User: The target is a putative PIN family toxin component of a toxin-antitoxin system from Thermotogota, possibly a single domain of it.

Target sequence: MKIVVDTNVIISGLLKPRSHPAKILNSILFGEVRTCADSRIIDEYRNVLLRDKFSFPKEDVDSLISYLESTSILVSPPPVPFKIKDPGDMPFIEVAYYLHVPVVTGNVRHFKGLQEIKIFTPTEFLIFCRGYRENLSKQERKPN

Starting minibinder sequence: EVISVRELARLLYEIANSADISEEERDYAESALIFLRIFLHHPGGRISKSTLQRAYEFAKDVLERRQ

How does this design sit on the target?

Advisor: All structures and binding effects here are predicted; none come from measurements. The binder lays its second helix across the target. At one end, binder Glu23 and Asp27 form salt bridges with target Arg18. Further along, binder Ile34, Phe35 and Ile38 meet a hydrophobic patch that includes target Leu14, Leu25, Leu29 and Leu64. The binder's following loop and third helix reach target Asp60, Ser63 and Ser66. Each mutant is compared with the incumbent, the best design so far.

User: Judge the Ser48Val mutant: does predicted binding drop?

Advisor: Yes, it drops. Binder Ser48, in the loop, touches target Pro57 and hydrogen bonds to target Asp60 through both backbone and side chain. Valine has no hydroxyl to offer that carboxylate, a plausible cause, though the mutant's placement is too uncertain to confirm it.

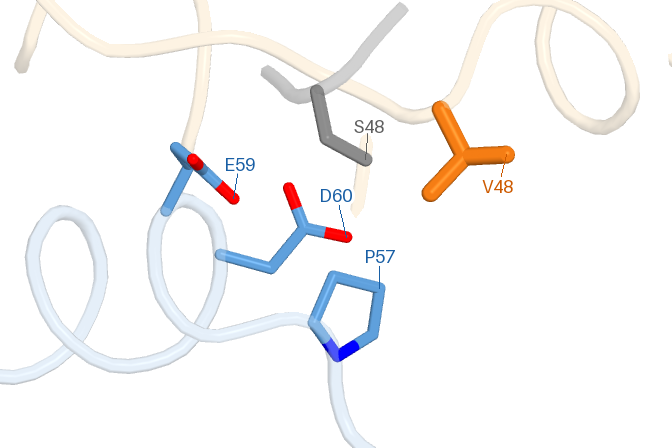
Ser48Val near target Pro57, Glu59 and Asp60, with the old side chain gray, the new one orange and target residues blue. Each close-up shows one of several predicted models, with close polar atoms joined by dashes; a bond that most other predictions lack is treated as absent in the text.

User: What does Ile38Val+His41Ile do to binding?

Advisor: It strengthens predicted binding, and this mutant becomes the incumbent. Both positions are in the second helix. Val38 keeps isoleucine's contacts with target Leu29, Ser63 and Leu64. Ile41 trades histidine's contact with target Phe30 for target Leu29 and Tyr67, which suit a hydrophobic side chain. Binder Ser31 also gains a hydrogen bond to the backbone of target Leu14. The helix may sit more snugly, but neither replacement can be credited alone.

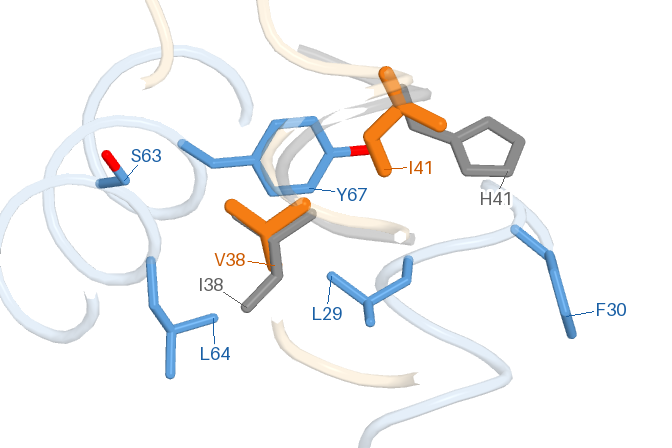
Ile38Val+His41Ile with target Leu29, Phe30, Ser63, Leu64 and Tyr67.

User: Is Glu23Asp likely to make the binder stickier?

Advisor: No, it is predicted to be about unchanged, so the incumbent stays. Early in the second helix, the shorter aspartate still forms the salt bridge with target Arg18. Either acid appears able to reach that long, flexible partner.

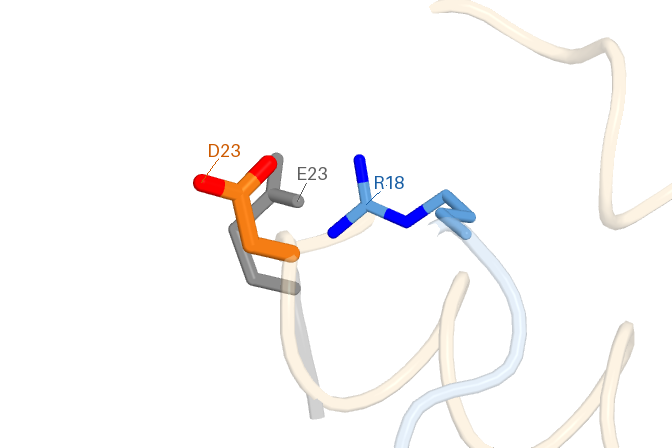
Glu23Asp beside target Arg18.

User: Judge Arg46Val+Ser48Gln: does binding drop?

Advisor: Yes, it drops in the prediction, and the pair is set aside. In the incumbent's loop, Arg46 forms a salt bridge with target Glu59. Val46 loses it, while still touching Glu59 and keeping the backbone hydrogen bond to target Ser63. Gln48 reaches Glu59 and the backbone of target Lys58, but holds target Asp60 only through its own backbone. Like Ser48Val, it removes the hydroxyl, a possible common cause that this pair cannot isolate.

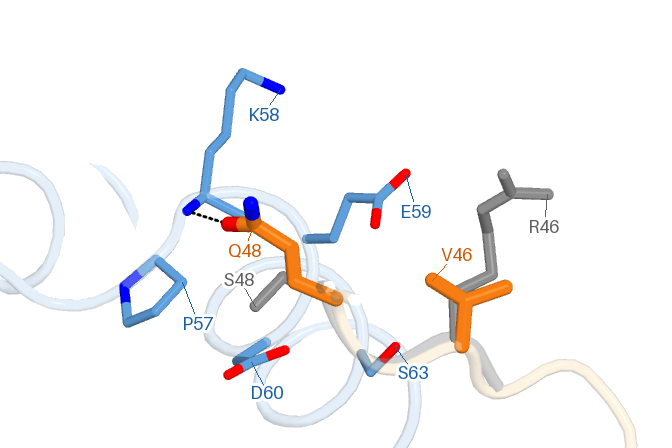
Arg46Val+Ser48Gln with target Pro57, Lys58, Glu59, Asp60 and Ser63.

User: What does Thr51Arg do to binding?

Advisor: It greatly weakens predicted binding. Binder Thr51, in the third helix, hydrogen bonds to target Asp60. Arginine has a complementary charge, yet the mutant finds no reliable position on the target. A long side chain probably cannot replace a compact hydroxyl at such close range.

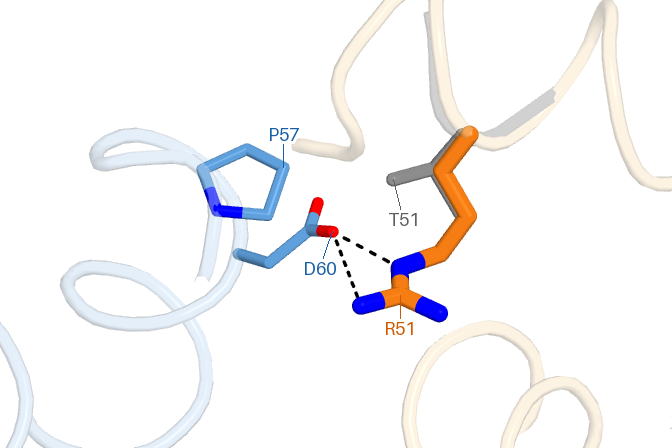
Thr51Arg near target Pro57 and Asp60.

User: Is Gly45His likely to make the binder stickier?

Advisor: No, likely far less sticky. Binder Gly45, in the loop, only brushes target Ser63, and with histidine the modelled complex becomes uncertain. There may be no room for a ring, or the loop may need backbone angles that glycine adopts most easily.

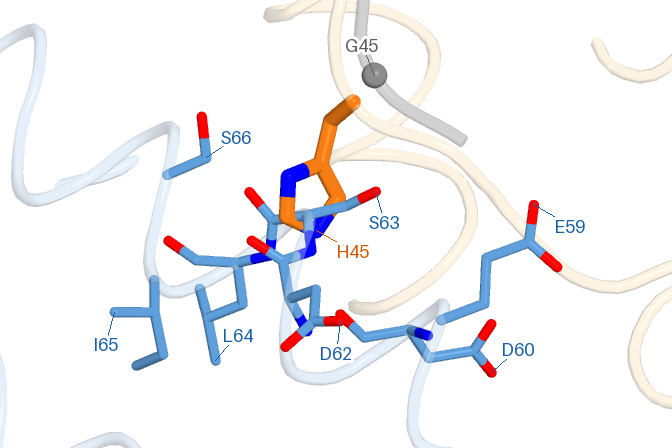
Gly45His laid onto the earlier design's pose, with target Glu59, Asp60 and Asp62 through Ser66.

User: Judge Arg46Pro: does predicted binding drop?

Advisor: Yes, it drops steeply, and no dependable binding mode emerges. Proline removes the charge facing target Glu59. It also lacks an amide hydrogen and constrains the loop, which could disrupt the backbone hydrogen bond to target Ser63.

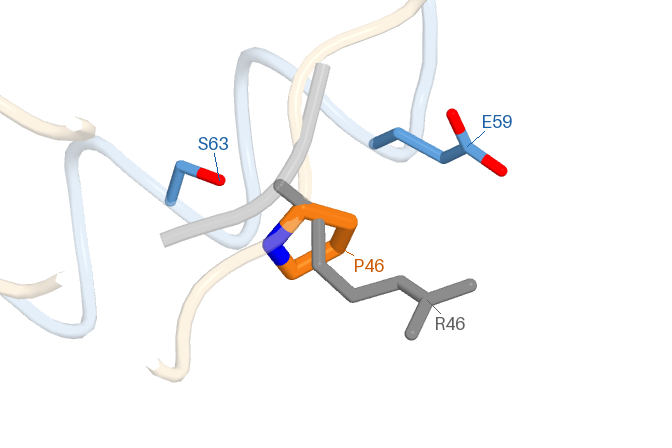
Arg46Pro near target Glu59 and Ser63.

User: What does Arg46Gln do to binding?

Advisor: Nothing notable; predicted binding holds steady, and the incumbent keeps Arg46. Glutamine gives up all contact with target Glu59 but preserves the backbone hydrogen bond to target Ser63. The salt bridge therefore looks dispensable, suggesting that proline's cost comes from the backbone. It also shifts suspicion in Arg46Val+Ser48Gln toward position 48, although valine could carry its own penalty.

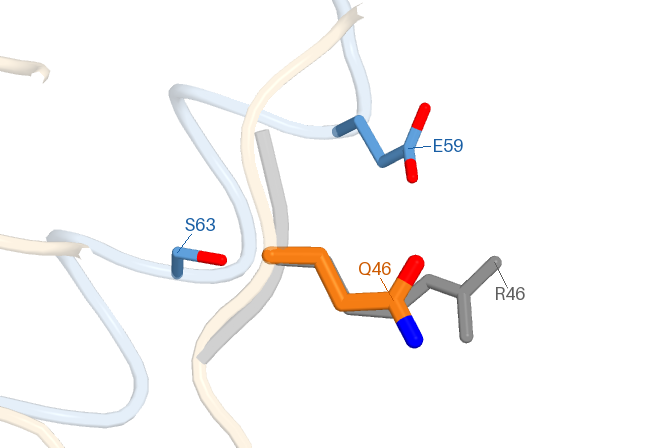
Arg46Gln near target Glu59 and Ser63.

User: Is Ser31Gly likely to make the binder stickier?

Advisor: Yes, likely stickier, and it becomes the incumbent. Binder Ser31, midway along the second helix, rests against target Pro17 and hydrogen bonds to the backbone of target Leu14. Glycine loses that bond and only grazes Pro17, while binder Asp27 also loses touch with Pro17. These losses do not explain the gain; perhaps removing the side chain relieves a tight fit.

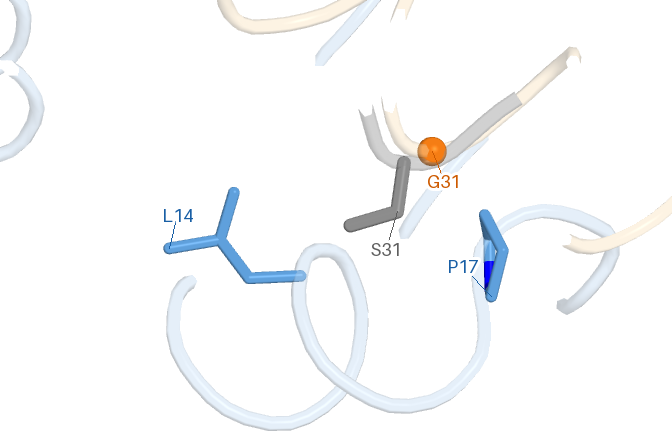
Ser31Gly beside target Leu14 and Pro17.

User: Judge Thr51Trp: does binding drop?

Advisor: Yes, predicted binding falls sharply. Tryptophan puts a large ring system in place of the hydroxyl that bonds to target Asp60, and the mutant cannot be placed reliably. Since arginine fares similarly with very different chemistry, the likely problem is bulk, the missing hydroxyl or both.

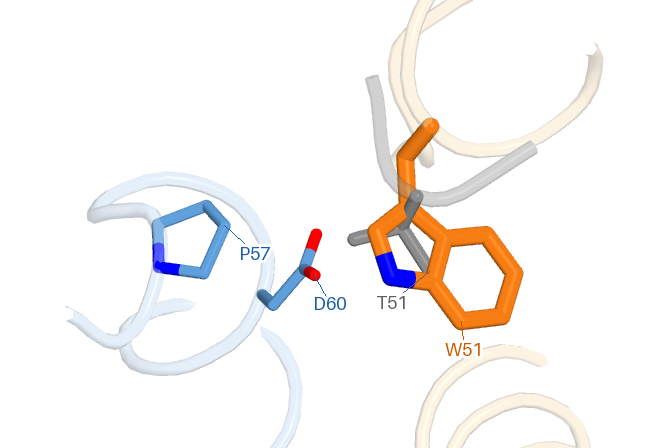
Thr51Trp laid onto the earlier design's pose, with target Pro57 and Asp60.

User: What does His42Val do to binding?

Advisor: It severely weakens predicted binding. Binder His42, just past the second helix, lies against target Ser66 and Tyr67, hydrogen bonding to Ser66 and to the Tyr67 backbone. Valine offers neither a flat ring nor polar side-chain atoms. The mutant's docking is uncertain, but these losses plausibly loosen this edge of the interface.

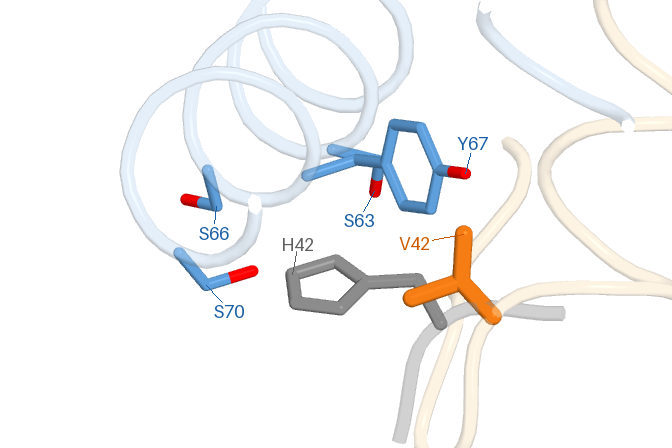
His42Val with target Ser63, Ser66, Tyr67 and Ser70.

User: Is Val38Tyr likely to make the binder stickier?

Advisor: No, likely much less sticky. Binder Val38 nestles among target Leu29, Ser63 and Leu64, and tyrosine leaves the binder without a convincing placement. Both isoleucine and valine fit here, so the space seems suited to a compact aliphatic group and too tight for an aromatic ring.

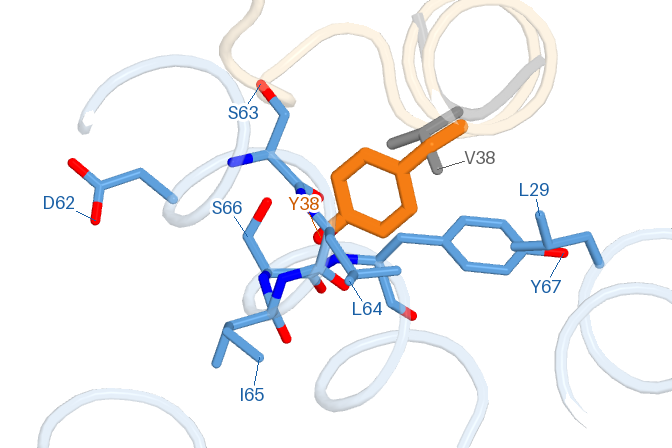
Val38Tyr laid onto the earlier design's pose, with target Leu29 and Asp62 through Tyr67.

User: Judge Arg26Lys: does predicted binding drop?

Advisor: No, it climbs, giving a new incumbent. In the second helix, binder Arg26 touches target Arg18, bringing like charges close together. Lysine keeps the contact without that close approach of charges. It is still positive, so the benefit probably comes from where its charge sits.

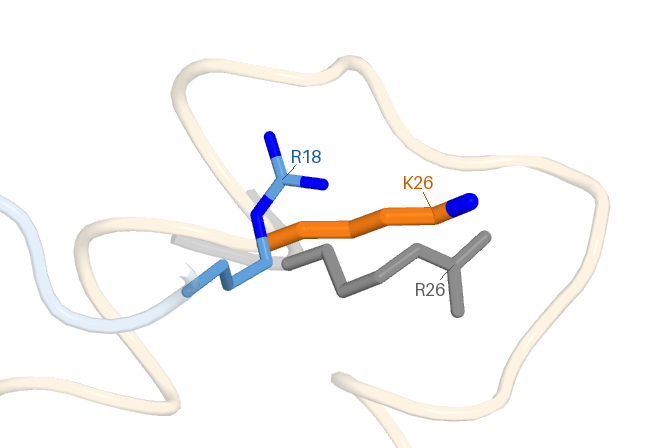
Arg26Lys beside target Arg18.

User: What does Asp27Gly+Ile47Val do to binding?

Advisor: It weakens predicted binding by a wide margin. Gly27, in the second helix, loses aspartate's salt bridge with target Arg18. Binder Glu30 forms one instead, but gives up its packing against target Pro17 and Arg18. In the loop, Val47 only skims target Glu59 and Asp60, as isoleucine does. The contacts point toward position 27, where another glycine could also destabilize the helix, but the two replacements are not separated.

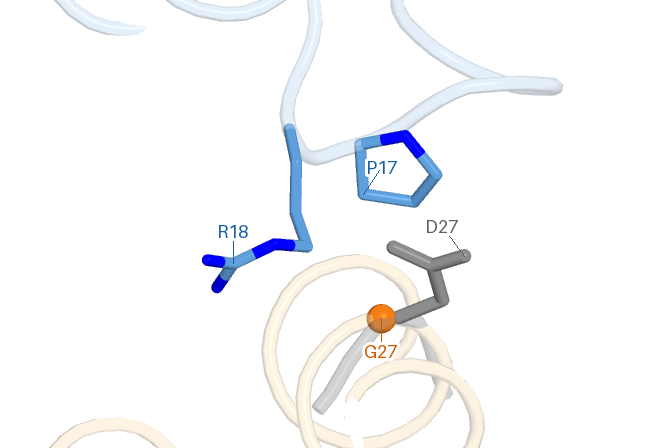
Asp27Gly near target Pro17 and Arg18.

User: Is Glu30His likely to make the binder stickier?

Advisor: Yes, likely stickier, and it takes over as incumbent. In the second helix, both glutamate and histidine lie against target Pro17 and Arg18, so the contacts alone do not explain the gain. A flat ring may cover them better, while binder Glu23 and Asp27 already supply negative charge.

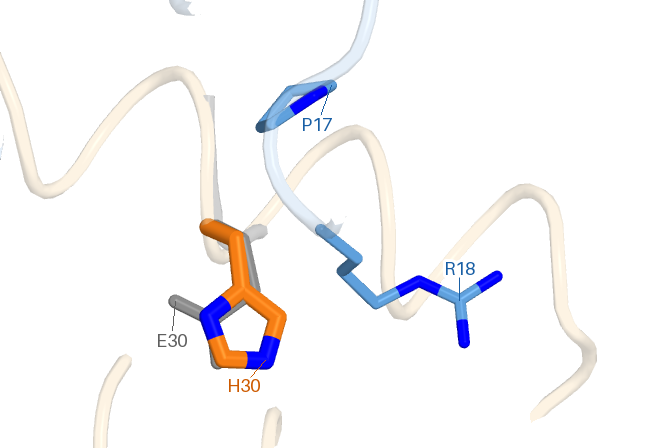
Glu30His beside target Pro17 and Arg18.

User: Judge Arg37Ala: does binding drop?

Advisor: Yes, the predicted drop is large. Binder Arg37 extends from the second helix to hydrogen bond with target Asn26 and lean on target Phe30. Alanine does neither and just brushes target Leu29. Binder Ile34 and Phe35 gain hydrophobic contacts, but binder His30 loses touch with target Arg18, and binder Glu23 loses a backbone hydrogen bond to it. Arginine's reach may help hold the whole helix in position.

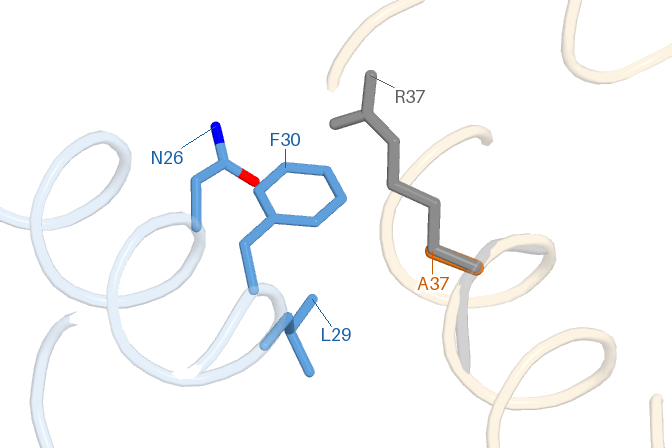
Arg37Ala with target Asn26, Leu29 and Phe30.

User: What does Phe35Pro+Arg46Lys do to binding?

Advisor: It weakens predicted binding drastically, leaving no trustworthy arrangement of the complex. Binder Phe35 contacts target Leu14 and Asp60; proline removes that aromatic ring and tends to break a helix. Lys46 keeps the positive charge at a loop position that tolerates even glutamine. Proline is thus the likelier cause, though neither replacement appears alone.

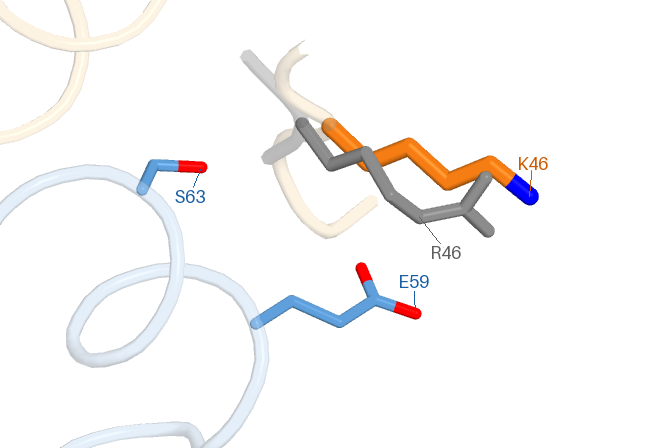
Arg46Lys near target Glu59 and Ser63.

User: Which design is best overall?

Advisor: The incumbent carrying Arg26Lys+Glu30His+Ser31Gly+Ile38Val+His41Ile. It is predicted to bind far better than the start, with a confidently modelled interface.

Final sequence: EVISVRELARLLYEIANSADISEEEKDYAHGALIFLRVFLIHPGGRISKSTLQRAYEFAKDVLERRQ

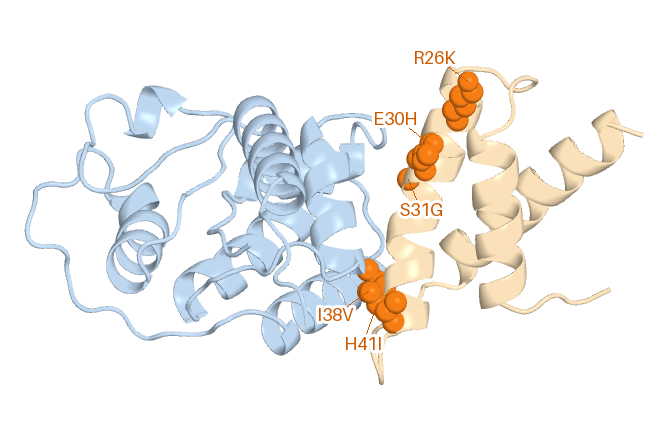
The final complex, with the target pale blue, the binder pale orange and side chains that differ from the start as orange spheres.

User: What does this target want from a binder?

Advisor: Around target Pro17 and Arg18, the predictions favor either acid at binder position 23, lysine over arginine at 26, histidine at 30 and glycine at 31. Asp27 looks worth keeping, on the evidence of a paired replacement.

Over the target's leucine-rich patch, they favor an unbroken helix bearing hydrophobic Ile34 and Phe35, with compact Val38 and Ile41 together. Binder Arg37 reaching target Asn26 and Phe30, and binder His42 bonding to target Ser66 and Tyr67, appear to secure the edges.

Beyond that helix, they favor binder Gly45, an undisturbed backbone at 46 facing target Ser63, and small hydroxyl side chains at 48 and 51 for target Asp60. Positive charge at 46 seems optional. They disfavor bulk at 38, 45 and 51, proline at 46 and probably 35, and small nonpolar side chains at 37, 42 and 48.